Student: A tyrosine sits on a helix at this site, close to a cluster of aspartates. The target is the trehalose operon transcriptional repressor of Weissella viridescens, possibly just one domain: MGLEIDYAIKTLTVELADADDRRYMQIPAYAPVVVVRSKTYLKDSAVVSYTESRHRADRFSSVILLKGIKREGI

The starting binder is a nanobody: QVQLVESGGGLVQAGGSLRLSCAASGSISSINKMGWYRQAPGKQRELVATITSTGMRDYADSVKGRFTISRDNAKNTVYLQMNSLKPEDTAVYYCRHRNFGEIYTEIYWGQGTQVTVSS

Predicted structure:
């Protein structure tokens, strides 16, 4: 059916490495980890997806494009 | 991306049994951990059981001896056998899948399946 995405909320936080982060990403205890949590909402406010990724801080970067709002009808 | 499909919840009398299933599909890493969490009304979500792709299991103290987690790696499916159910086991049970990579890991949640244990 017509599932229309309205918006997504991405939260970036810095946390300390947990046991799984240390073991599988080969980083020291309490190393910084960038955590990206994302919720995507449909136009009826239903959440269609929830994801979390945990990144080595030394291998993380993020680029965000912000577009301007048009003030005149063209 | 990983999709999780949970099944097997329902209503059962105290002392009864249920078996939950969670099938994962999509981009499944070879090193991963799957598990079950639960949330009762008004309470925080809590760990129930986990199992790694190599078969290492862990359980919450409250379910040890009653619940058994297992997996079928060929189907990317995890199971939770719940025996000797008590009313306090009533909750929404969520499947969780964690893919492990060298640079980052990914965590996915199922939508949950209701388990209700009547006295």
């Amino acid at each position: 059916m017509g599932l229309e995405i309205d918006y997504a909320i991405k939260t970036l936080t810095v946390e300390l490495a947990d046991a799984d982060d240390r073991r599988y990403m080969q980083i020291p205890a309490y190393a910084p980890v960038v955590v990206v949590r994302s919720k995507t909402y449909l136009k009826d406010s239903a959440v269609v997806s929830y994801t979390e990724s945990r990144h080595r801080a030394d291998r993380f970067s993020s680029v965000i494009l912000l577009k301007g709002i048009k003030r005149e009808g063209i | 991306q990983v999709q999780l499909v949970e099944s097997g919840g329902g209503l059962v009398q105290a002392g009864g049994s249920l078996r939950l299933s969670c099938a994962a599909s999509g981009s499944i890493s070879s090193i991963n951990k799957m598990g079950w969490y639960r949330q009762a009304p008004g309470k925080q979500r809590e760990l129930v059981a986990t199992i790694t792709s190599t078969g290492m299991r862990d359980y919450a103290d409250s379910v040890k001896g009653r619940f058994t987690i297992s997996r079928d790696n060929a189907k990317n499916t995890v199971y939770l056998q719940m025996n000797s159910l008590k009313p306090e086991d009533t909750a929404v049970y969520y499947c969780r899948h964690r893919n492990f990579g060298e640079i980052y890991t990914e965590i996915y949640w199922g939508q949950g399946t209701q388990v209700t244990v009547s006295s």

How do they meet?

Tutor: The structures are models, and computation alone decides whether an edit helps, hurts or leaves binding unchanged. Numbering runs sequentially along each chain, without an antibody scheme. Your tyrosine is target Y24, contacted by binder I31 in CDR1 and F100 in CDR3. Binder K33 forms a salt bridge with target D20, as does binder R98 with D18, D20 and D21. Further along CDR3, I103, T105 and I107 pair their backbones with a target strand.

Student: What happens with K33H and I107E together?

Tutor: Binder K33 pairs with target D20, while I107 lies against target E52 and hydrogen-bonds to its backbone. Computed binding goes down, and the variant cannot be placed reliably. Histidine probably weakens the salt bridge, and glutamate may repel E52, but either edit could be responsible.

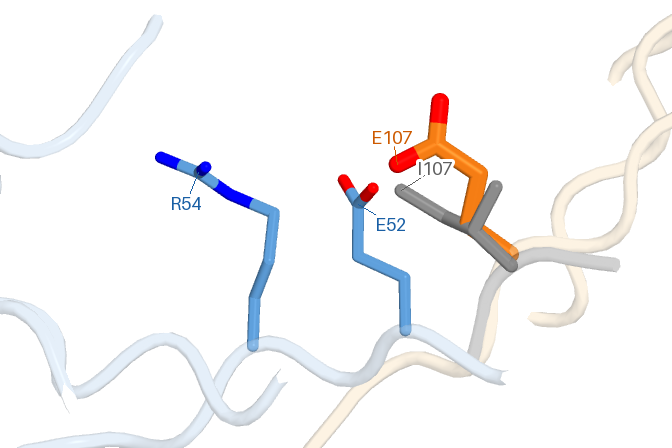
I107E near target E52 and R54, with the old side chain gray, the new one orange and target residues blue. Throughout, dashed lines are the polar contacts of just the one model drawn; the text follows the consensus of the predictions, so the two can differ.

Student: And E106R, in CDR3?

Tutor: The glutamate only grazes target E52 and S53. Predicted affinity stays about the same. Arginine rests against S53, and binder I107 gains contact with target R54, but neither seems to add much. The starting sequence remains the working design.

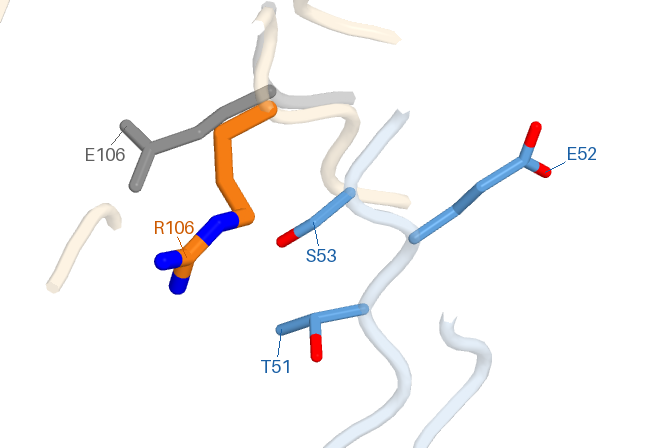
E106R beside target T51, E52 and S53.

Student: What about a larger ring, Y104W?

Tutor: Binder Y104 leans on target H55. Computed binding holds steady. Tryptophan keeps that contact, so the extra ring surface apparently brings no benefit.

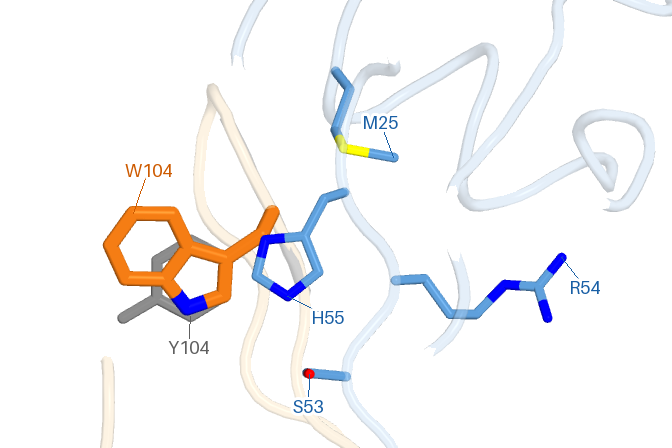
Y104W with target H55 and its surroundings.

Student: What does E106N do?

Tutor: It removes the charge from the residue skimming target E52 and S53. The variant is a comparable predicted binder. Asparagine is just as peripheral, although binder R98 now also presses against target D20. Negative, positive and neutral residues fare alike at 106, suggesting that charge matters little there.

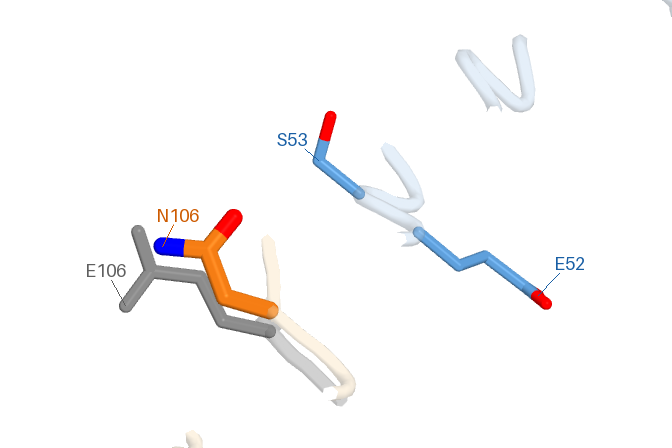
E106N next to target E52 and S53.

Student: And Y104F?

Tutor: This takes the hydroxyl off the ring touching target H55. Predicted affinity is essentially unchanged. Phenylalanine still meets H55, so any of these aromatic rings seems to serve.

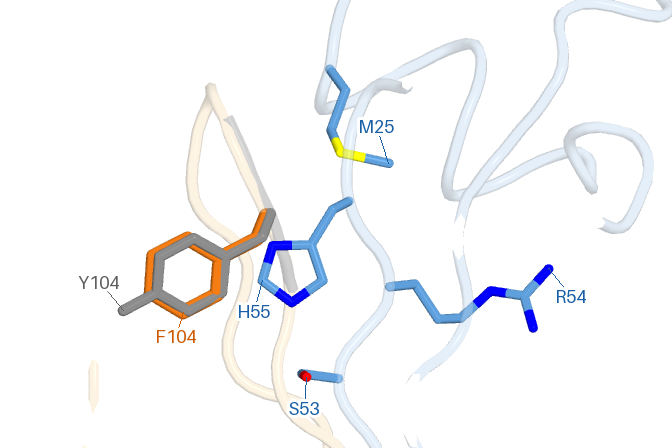
Y104F near target S53, R54 and H55.

Student: How about I31L with E102G?

Tutor: Binder I31 rests on target Y24, while E102 brushes target Y24, M25 and R56. Computed binding hardly moves. Leucine makes only faint contact with Y24, glycine stays marginal, and binder I103 settles against R56. The edits may each be neutral, or they may offset one another.

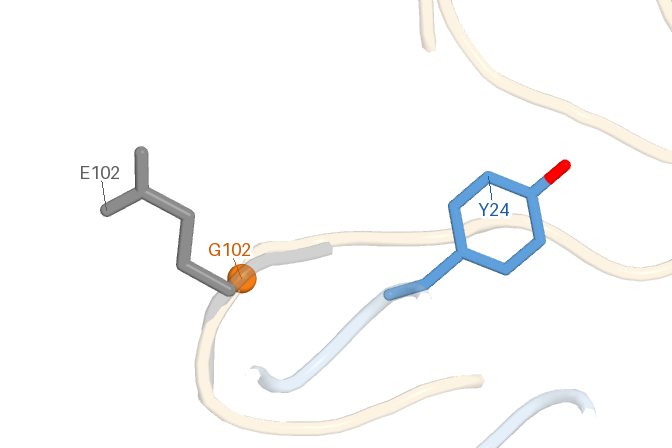
E102G with target Y24.

Student: What comes of F100G and I103L?

Tutor: Binder F100 covers target D20 and Y24; I103 touches target R59 and bonds to the backbone of R56. This is a poorer predicted binder, with no dependable bound arrangement. Losing the ring against the helix is a plausible cause, though the leucine could contribute.

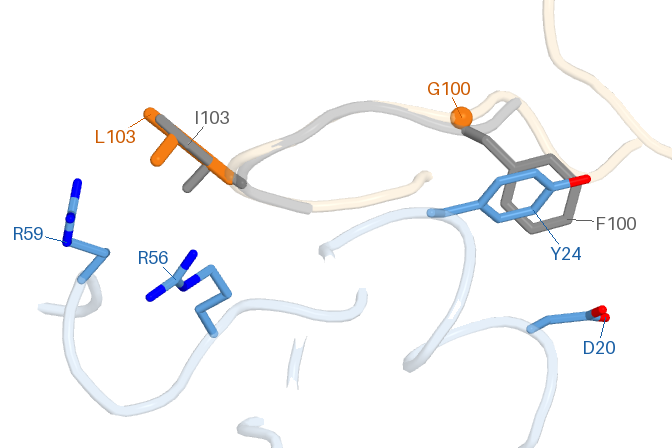
F100G and I103L with target D20, Y24, R56 and R59.

Student: And T105L alone?

Tutor: Binder T105 shares a backbone hydrogen bond with target R54. Predicted affinity decreases, and the modelled complex is too uncertain to read contacts from. Perhaps leucine, with no polar group, suits the charged surroundings poorly, or supports the strand shape less well than threonine.

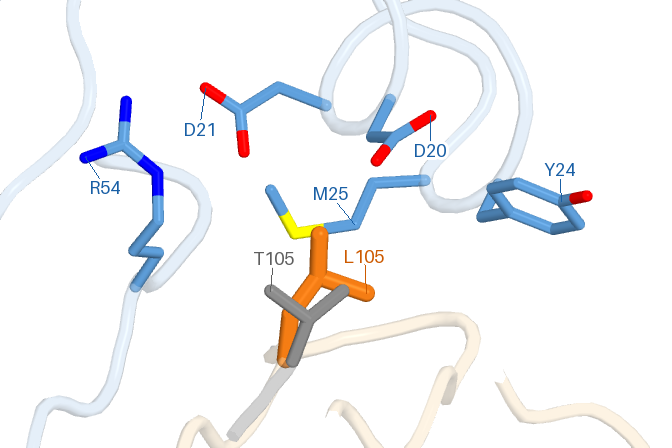
T105L among target D21, M25 and R54.

Student: What does I107T change?

Tutor: It replaces the isoleucine lying along target E52. Computed binding is about level. Threonine preserves both the packing and the backbone bond, although binder R98 loses its salt bridge to target D21. Both side chains branch near the backbone, which may maintain the strand. The edit is not kept.

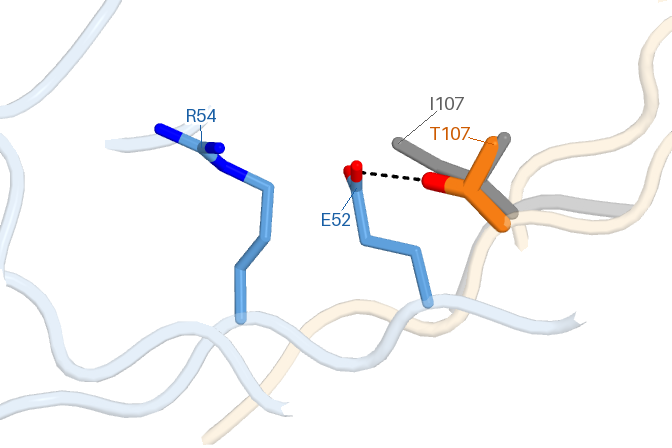
I107T beside target E52 and R54.

Student: Suppose F100R and I107K come together.

Tutor: They put positive charges where binder F100 meets target D20 and Y24, and where I107 meets target E52. Predicted affinity is far lower, and no trustworthy pose emerges. Nearby acids do not guarantee useful salt bridges. Lost hydrophobic packing may be the cost, but the two effects cannot be separated.

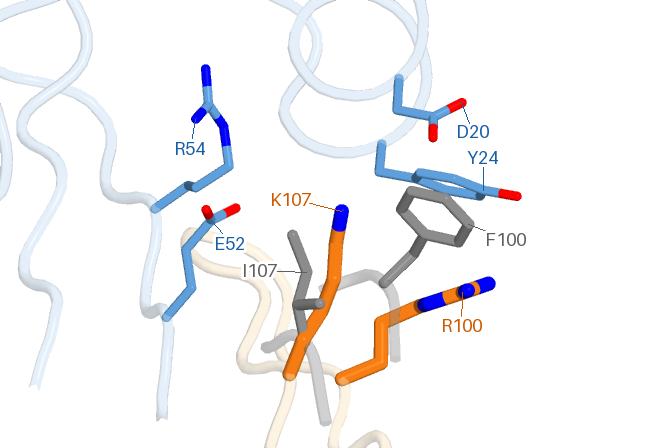
F100R and I107K with target D20, Y24, E52 and R54.

Student: What about I31Q, back in CDR1?

Tutor: The isoleucine sits against target Y24. This edit is expected to enhance affinity, and it enters the working design. Glutamine also lies on Y24, and binder I107 picks up target R54. An amide may suit a partly exposed tyrosine, but the contacts don't settle it: the same R54 contact appears with E106R without benefit.

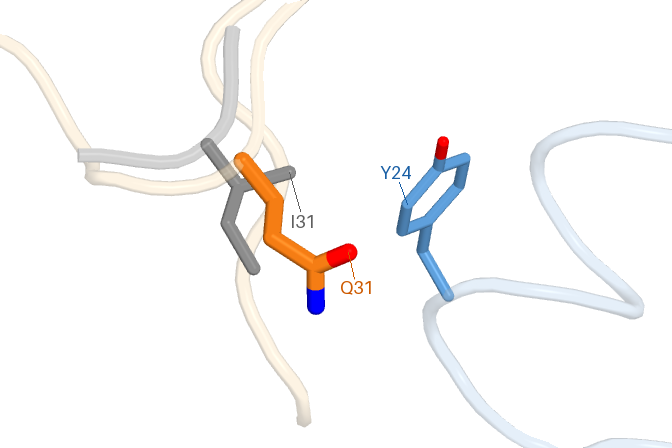
I31Q against target Y24.

Student: On that background, what do E102P and T105Y do?

Tutor: Binder E102 scarcely reaches target Y24, M25 and R56, and T105 holds the backbone of target R54. Computed binding goes up, so both edits are carried forward. Tyrosine keeps the backbone bond, packs against target M25 and R54, and hydrogen-bonds to D21. Binder R98 gives up its bridge to D21 and leans on D20. A ring with a polar tip seems suited to this mixed surface. Proline remains peripheral but may stiffen the loop, so neither edit earns sole credit.

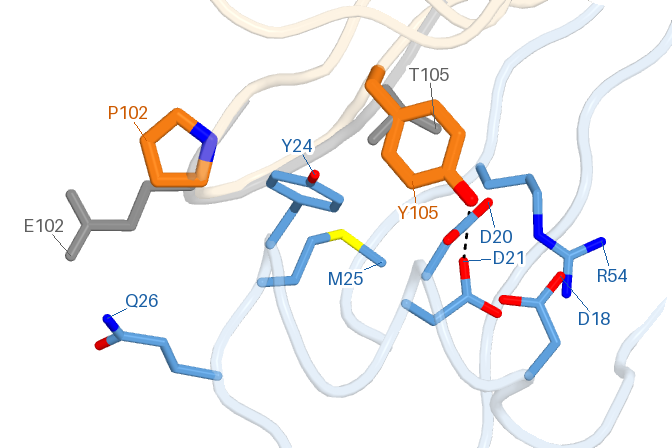
T105Y and E102P with target D21, Y24, M25 and R54.

Student: And R98K, which keeps the charge?

Tutor: Binder R98 now bridges to target D18 and D20, but also lies near the positive R54 of the target. The variant is a better predicted binder and becomes the working design. Lysine retains just the D20 salt bridge and avoids the close approach to R54. Relief from repulsion probably outweighs the lost contacts.

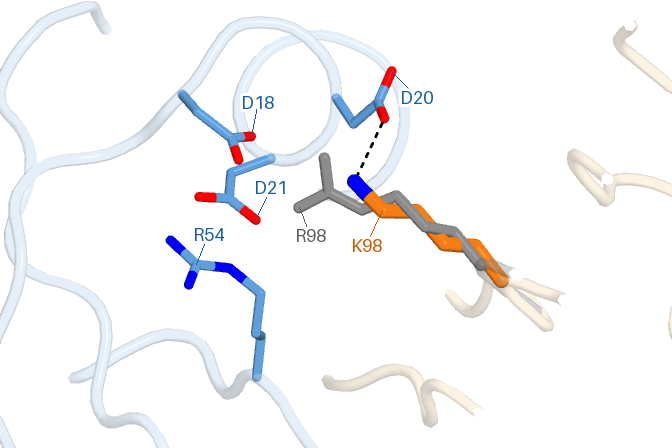
R98K among target D18, D20, D21 and R54.

Student: How does Y105D fare?

Tutor: Binder Y105 bonds to target D21 and lies across M25 and R54. With aspartate, predicted affinity decreases. It still touches R54 and bonds to its backbone, but loses M25 and brings a negative charge beside D21. Binder K98 also ends up near R54. Lost ring contacts and repulsion are the likely reasons, and tyrosine stays.

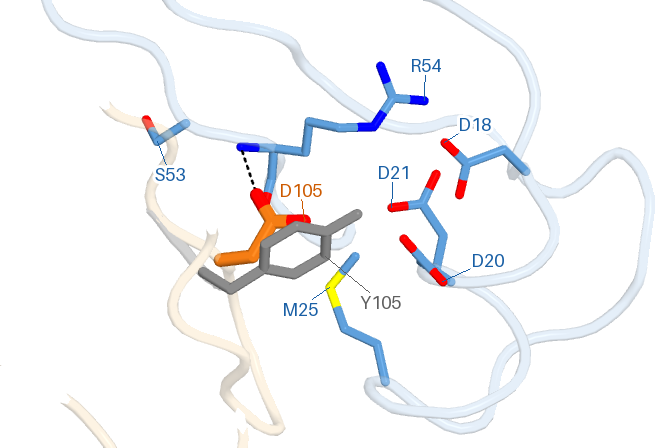
Y105D near target D21, M25 and R54.

Student: What about G101V?

Tutor: Binder G101 makes only glancing contact with target Y24 and M25. Computed binding goes down sharply. Valine just brushes Y24, while binder I103 gains contact with target R56, and Y105 touches D20 and gains a hydrogen bond to R54. Those contacts don't explain the drop. Glycine may permit a turn that valine strains.

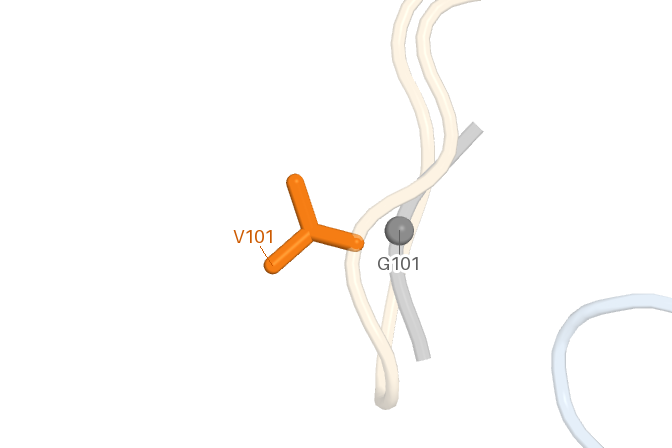
G101V, with no target residue close enough to be drawn.

Student: And P102T with I107F?

Tutor: Binder P102 lightly touches target Y24, M25 and R56; I107 rests on target E52 and R54 and bonds to the E52 backbone. Predicted affinity is lower, so neither edit is kept. The contacts are unchanged and offer no explanation. A looser loop or an awkwardly bulky ring could be responsible.

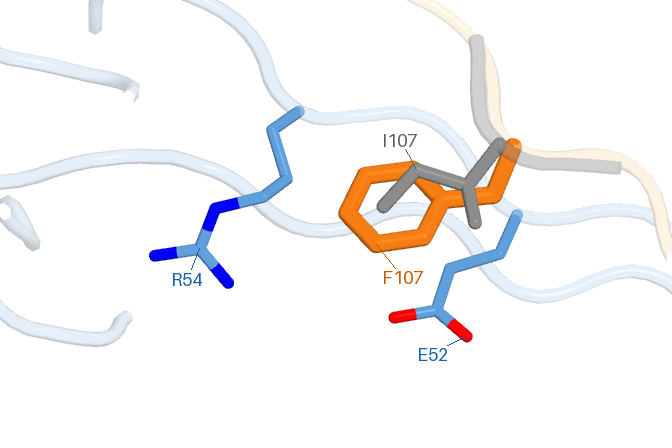
I107F beside target E52 and R54.

Student: Which design comes out best overall?

Tutor: The one carrying I31Q, R98K, E102P and T105Y. Its predicted affinity is far higher than that of the start, and its interface is confidently modelled. Its sequence is: QVQLVESGGGLVQAGGSLRLSCAASGSISSQNKMGWYRQAPGKQRELVATITSTGMRDYADSVKGRFTISRDNAKNTVYLQMNSLKPEDTAVYYCRHKNFGPIYYEIYWGQGTQVTVSS

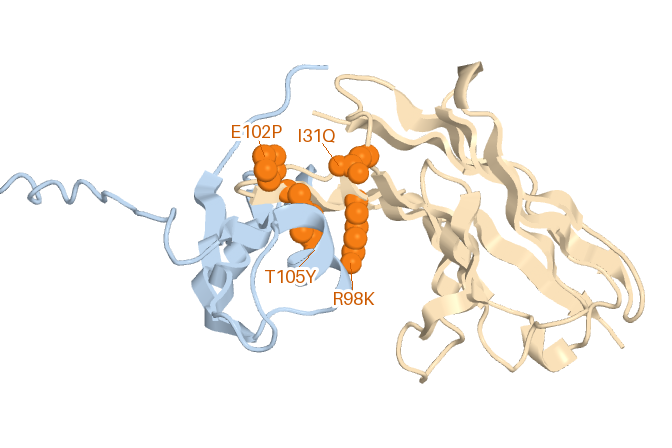
The whole final complex, with the target pale blue, the binder pale orange and side chains that differ from the start as orange spheres.

Student: So what does this target want from a binder?

Tutor: The predictions favor a CDR3 whose backbone at 103, 105 and 107 pairs with target R56, R54 and E52, with framework W109 against target Y50. Along that strand they favor tyrosine at 105, reaching target D21 and M25, and accept any of the tested aromatics at 104, varied charge at 106, and isoleucine or threonine at 107. At the helix, they favor binder lysines at 33 and 98 for target D20, and Q31 and F100 against target Y24. Glycine belongs at 101, and proline at 102 is favored at least in combination with Y105.

They argue against valine at 101 and against leucine or aspartate at 105. Replacing K33 or F100, or putting a charge or a large ring at 107, also looks risky, though that evidence comes only from paired edits.